# An antibody against a histidine-rich site on a DUF7344 protein

A histidine, the second in a run of four, sat at the centre of this site on the DUF7344 domain-containing protein from Haloarcula sp. Atlit-7R. Facing it was an antibody Fv. All structures and changes in binding described here were predicted, and none was measured.

Target: MTNRSAFPELSDTEYHSLLSSKRRRATLVALADQEHPVDLTDLAVAVGAHETNTPASEVAVDDLVVLSLHHHHLPKMNDLGVLDYDPKTKRVR

Starting antibody: VH: QVQLQQSGAELVRAGSSVKMSCKASGYTFTDSSMNWVKQRPGQGLEWIGYINSDTSITSYNEKFKGKTTLTVDRSSSTAYMQLRSLTSEDAAVYFCARGPRFTDDDYYWGLESWGQGTTLTVSS VL: DIQMTQTTSSLSASLGDRVTISCRASQDISNYLNWYQQKPDGTVKLLIYYTSNLQSGVPSRFSGSGSGTDYSLTISNLEHEDIATYFCQQYRSLPFTFGGGTKLEIK

Numbering runs sequentially along each chain rather than by an antibody scheme. Antibody residues are marked heavy or light, and the central histidine was target H71. Each round was compared with the parent sequence, the best design up to that point.

## Around target H71

Round 1 combined heavy Y50F, heavy S59R and light L94F. In CDR-H2, heavy Y50 lay against target H71 and heavy S59 hydrogen-bonded to it. In CDR-L3, light L94 touched target D63 and L67, with a backbone hydrogen bond to D63. Predicted affinity fell sharply, and the variant could not be placed reliably on the target. Crowding or the missing tyrosine hydroxyl may have mattered, but no mutation was isolated.

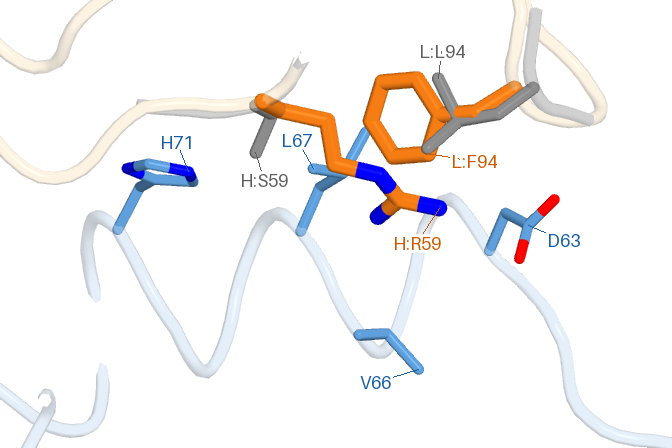
Light L94F and heavy S59R overlaid on the parent pose near target D63, V66, L67 and H71, with old side chains gray, new ones orange and target residues blue. Only one of the repeated predictions is pictured each time, with dashes for its possible hydrogen bonds; the text follows the consensus of the predictions, so the two can differ.

Round 2 made heavy N52T, replacing a CDR-H2 asparagine that hydrogen-bonded to the backbone of target H71. The result was a large predicted affinity loss, with no dependable pose. Threonine, shorter and branched, may have missed that bond or distorted the loop.

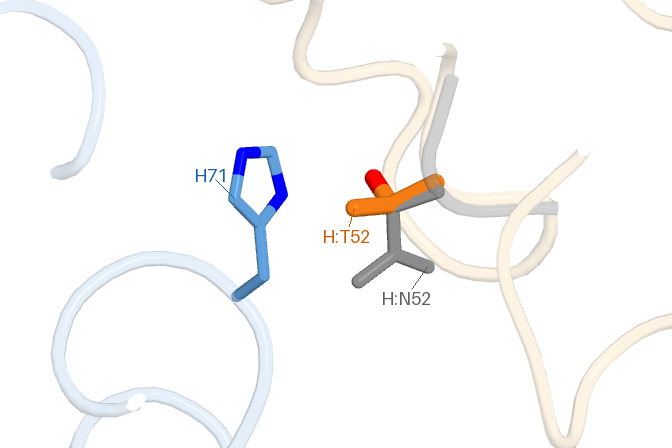
Heavy N52T overlaid on the parent pose beside target H71.

Round 3 tried heavy Y50K, exchanging the ring that rested on target H71. With lysine there, engagement was expected to be badly impaired. The complex was uncertain, but a flexible, positive chain probably made a poor substitute for a flat surface against histidine.

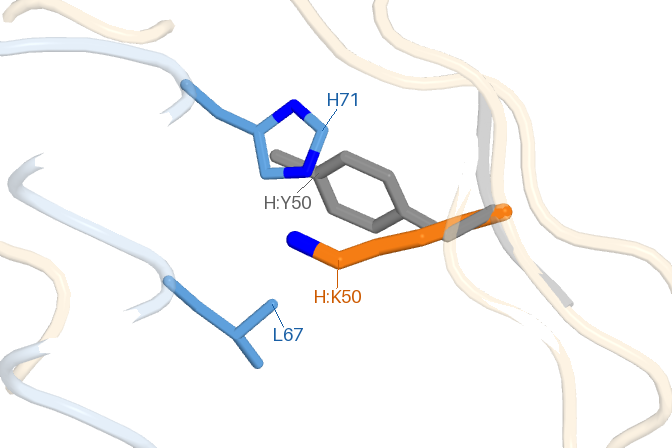
Heavy Y50K overlaid on the parent pose near target L67 and H71.

Round 4 introduced heavy S59Y at the serine bonded to target H71. This variant was dropped, predicted to bind far worse. No clear binding arrangement emerged, perhaps because tyrosine needed much more room than serine.

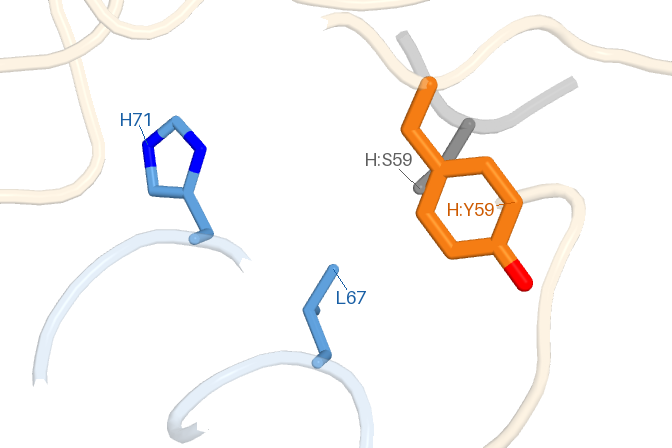
Heavy S59Y with target L67 and H71.

Round 5 made heavy I57W, where the CDR-H2 isoleucine nestled against target H70, H71 and P87. The model indicated a much weaker interface and offered no trustworthy pose. Tryptophan kept the position hydrophobic but was probably too bulky.

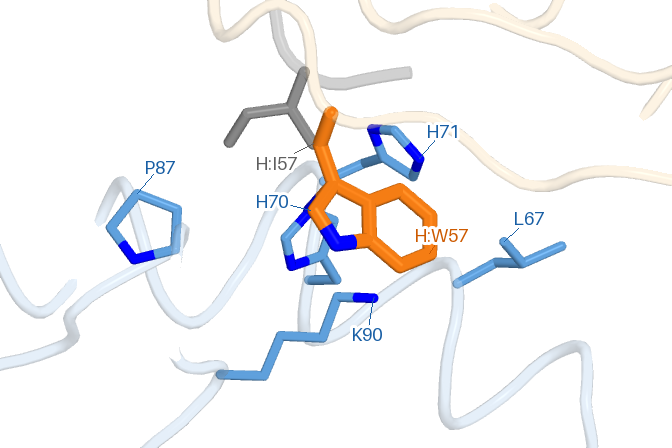
Heavy I57W with target L67, H70, H71, P87 and K90.

## CDR-L3 and the acidic patch

Round 6 tested light R92H at an arginine that formed a salt bridge with target D62. Computed affinity decreased steeply, leaving the new contacts uncertain. Histidine is shorter and mostly uncharged at neutral pH, so it likely could not sustain the bridge.

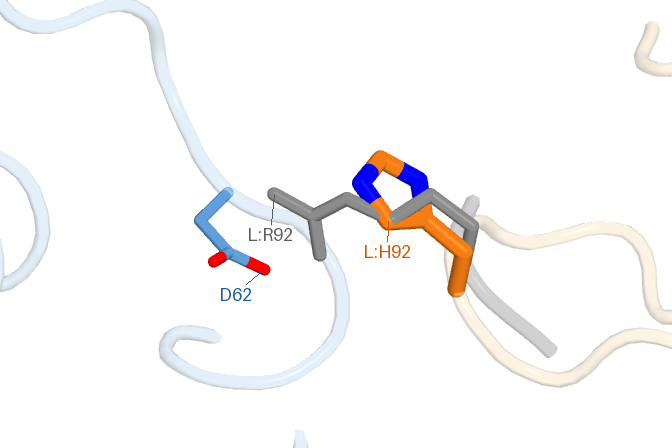
Light R92H overlaid on the parent pose beside target D62.

Round 7 brought light S93D to the neighbouring serine, which touched target D63. A predicted affinity loss followed, clear though less severe. No pose was reliable, but repulsion between the new aspartate and the target's acidic patch was a plausible cause.

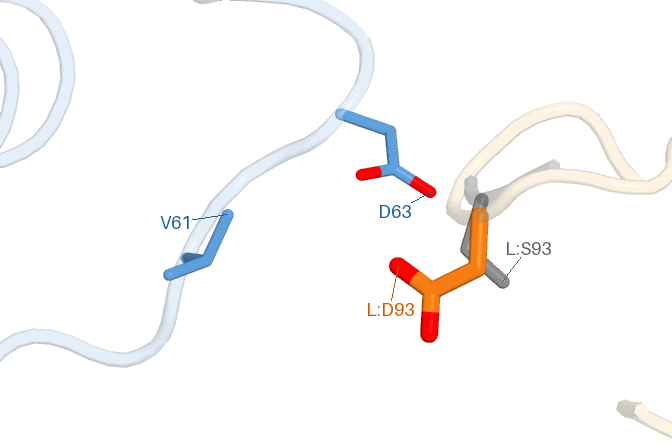
Light S93D with target V61 and D63.

## The histidine run and its flanks

Round 8 combined heavy Y50T, heavy F102N in CDR-H3 and light L94G. The tyrosine had contacted target H71, the phenylalanine H72, and the leucine D63 and L67. With all three replaced, predicted engagement was severely impaired, and the binding geometry was unresolved. Losing so much nonpolar surface probably hurt, though each mutation's share was unknown.

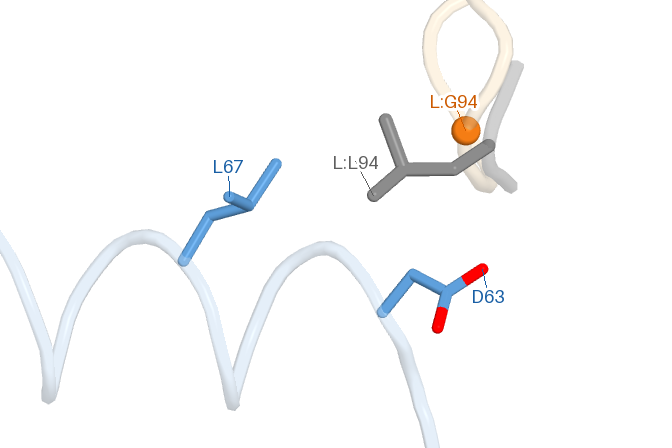
Light L94G overlaid on the parent pose near target D63 and L67.

Round 9 tried heavy I57Y at the isoleucine touching target H70, H71 and P87. It was discarded, with far poorer predicted binding and no credible pose. Together with the tryptophan result, this suggested that large aromatic rings did not fit here.

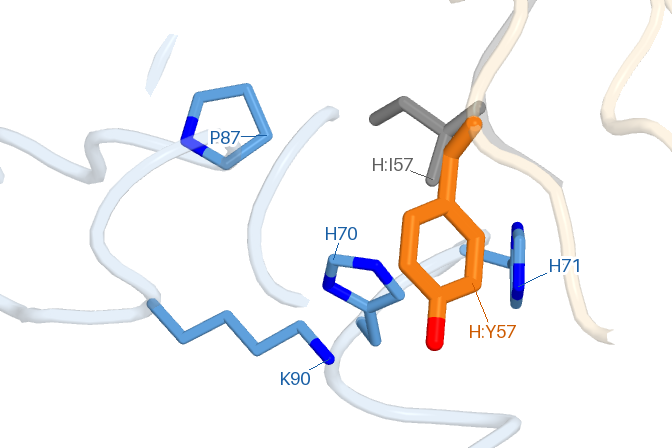
Heavy I57Y overlaid on the parent pose near target H70, H71, P87 and K90.

## CDR-H3 and its neighbours

Round 10 made heavy R101P at a CDR-H3 position without persistent target contact. The model indicated a stronger interface, and the variant became the parent sequence.

The proline made no lasting contact either, but the interface shifted. Heavy I57 reached target P75, and the backbone of heavy T58 hydrogen-bonded to target H70. Heavy K65, in the framework, approached target K90, a potentially unfavorable pairing of like charges. Heavy D106 lost its packing against target R23, as did heavy W109 against target L64 and L67. Because proline restricts the backbone, it may have acted by reshaping the loop.

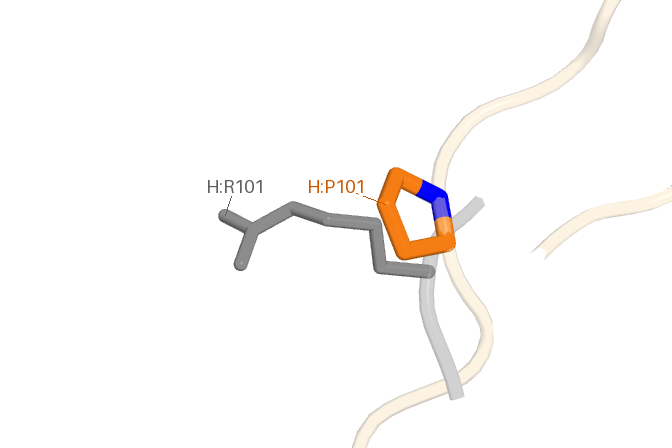
Heavy R101P, with no target residue near enough to draw.

Round 11 combined heavy D54G in CDR-H2 with heavy F102Y and W109V. Of the old residues, only the phenylalanine now held steady contacts, with target H71 and H72. Predicted affinity increased, and all three mutations were carried forward. Tyrosine kept the same partners, while glycine and valine had none. The contacts did not explain the gain, and no single mutation could be credited.

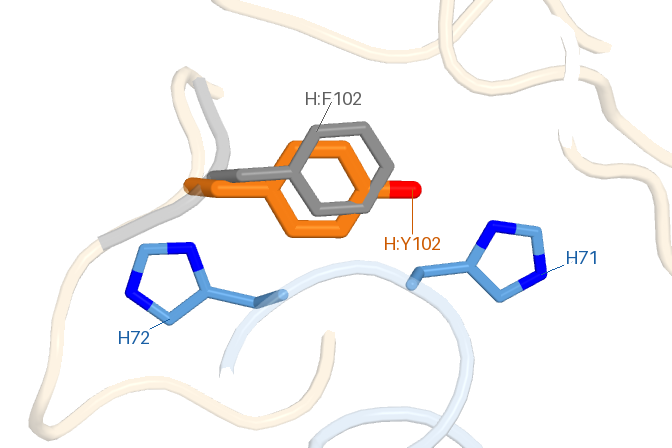
Heavy F102Y with target H71 and H72.

Round 12 tested heavy Y108F, removing the hydroxyl from a CDR-H3 ring with no consistent target contact. Predicted affinity was about level, so the parent sequence stayed. Phenylalanine also lacked a partner, although heavy D106 gained a hydrogen bond to target H73. The hydroxyl seemed dispensable.

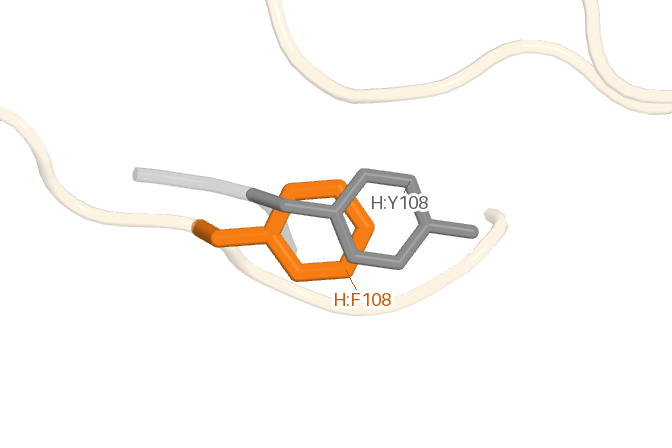
Heavy Y108F, with no target residue near enough to draw.

Round 13 combined heavy I57A, heavy Y107H and light S93A. The isoleucine had touched target H70, H71, P75 and P87, with a backbone hydrogen bond to H71. The CDR-H3 tyrosine had rested on target S68, and the serine had grazed D63. With these mutations, engagement was expected to be roughly preserved, and they were not adopted.

Heavy A57 touched only target H70, heavy H107 had no steady partner, and light A93 still brushed target D63. Elsewhere, heavy T55 met target P75, light R92 met target L64, and heavy K65 no longer lay near target K90. These shifts may have offset the lost packing.

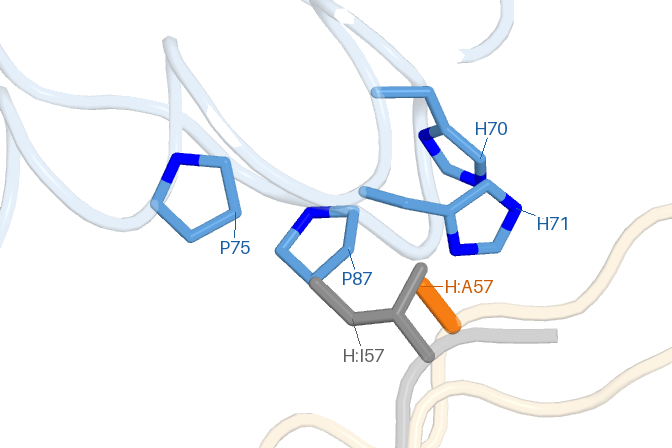
Heavy I57A with target H70, H71, P75 and P87.

Round 14 combined heavy N52P, T103V and D104G. The asparagine had bonded to the backbone of target H71, and the threonine had skimmed H72. The aspartate had touched target S21, hydrogen-bonded to H72 and formed a salt bridge with R24. The variant was dropped, predicted to bind much worse, and had no convincing pose. Losing the aspartate's charge was one plausible cause, but the accompanying mutations could also have contributed.

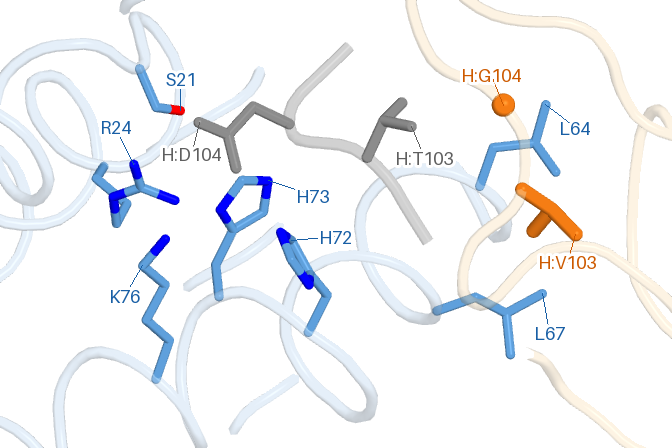
Heavy D104G and T103V overlaid on the parent pose near target S21, R24, L64, L67, H72, H73 and K76.

## CDR-H1 and CDR-H2

Round 15 made heavy S33G at a CDR-H1 serine with no stable target contact. The modelled interface strengthened, and the mutation joined the parent sequence.

Glycine had no steady contact itself, but heavy Y102 gained packing against target L67, and heavy Y102 and D104 gained backbone hydrogen bonds to target H72. Heavy N52 and I57 lost their hydrogen bonds to target H71, and heavy D104 left target S21. Removing the side chain may have let CDR-H3 settle differently against the helix.

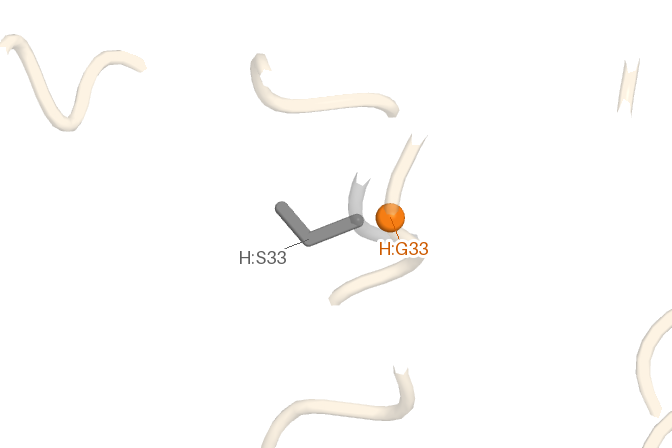
Heavy S33G, with no target residue near enough to draw.

Round 16 tried heavy S59T at the serine hydrogen-bonded to target H71. Predicted affinity was essentially maintained, and the parent sequence was retained. Threonine kept the bond and added contact with target L67. Its small size probably let it fit where tyrosine had not, though the extra contact brought no evident gain.

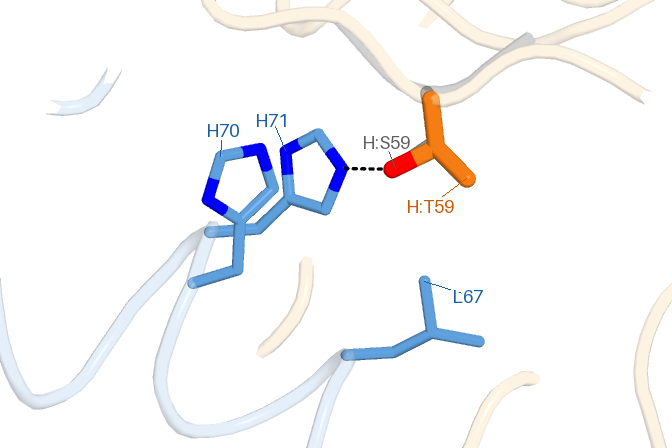
Heavy S59T with target L67, H70 and H71.

## The whole interface

The best design came from round 15 and carried heavy S33G, D54G, R101P, F102Y and W109V. Its interface was confidently modelled, and its predicted binding was far better than the starting antibody's.

Final antibody: VH: QVQLQQSGAELVRAGSSVKMSCKASGYTFTDSGMNWVKQRPGQGLEWIGYINSGTSITSYNEKFKGKTTLTVDRSSSTAYMQLRSLTSEDAAVYFCARGPPYTDDDYYVGLESWGQGTTLTVSS VL: DIQMTQTTSSLSASLGDRVTISCRASQDISNYLNWYQQKPDGTVKLLIYYTSNLQSGVPSRFSGSGSGTDYSLTISNLEHEDIATYFCQQYRSLPFTFGGGTKLEIK

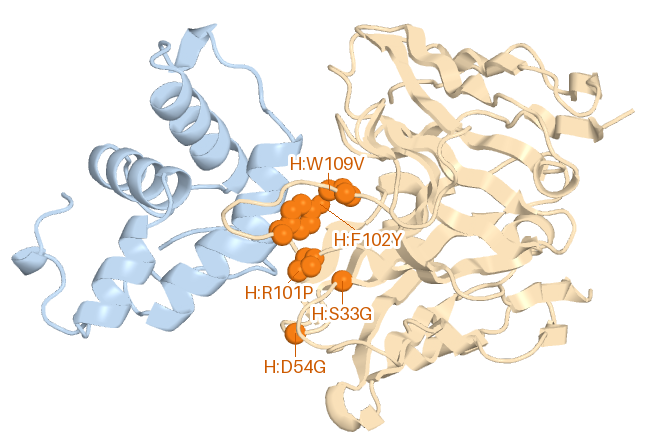
The final complex, with the target pale blue, the antibody pale orange and side chains that differ from the start as orange spheres.

Around target H71, the predictions favored tyrosine at heavy 50, a small hydroxyl-bearing residue at heavy 59 and a modest aliphatic side chain at heavy 57. At target H72, they favored an aromatic ring at heavy 102 and aspartate at heavy 104, which also paired with target R24, although neither position was tested alone. Arginine at light 92 suited target D62, while light Y32, L94 and F96 covered the nonpolar patch of target L64 and L67.

The predictions argued against large rings at heavy 57 or 59, lysine at heavy 50, threonine at heavy 52, histidine at light 92 and negative charge at light 93. They favored preserving the chemistry of the direct contacts while adjusting the loops behind them, as with proline at heavy 101 and glycine at heavy 33.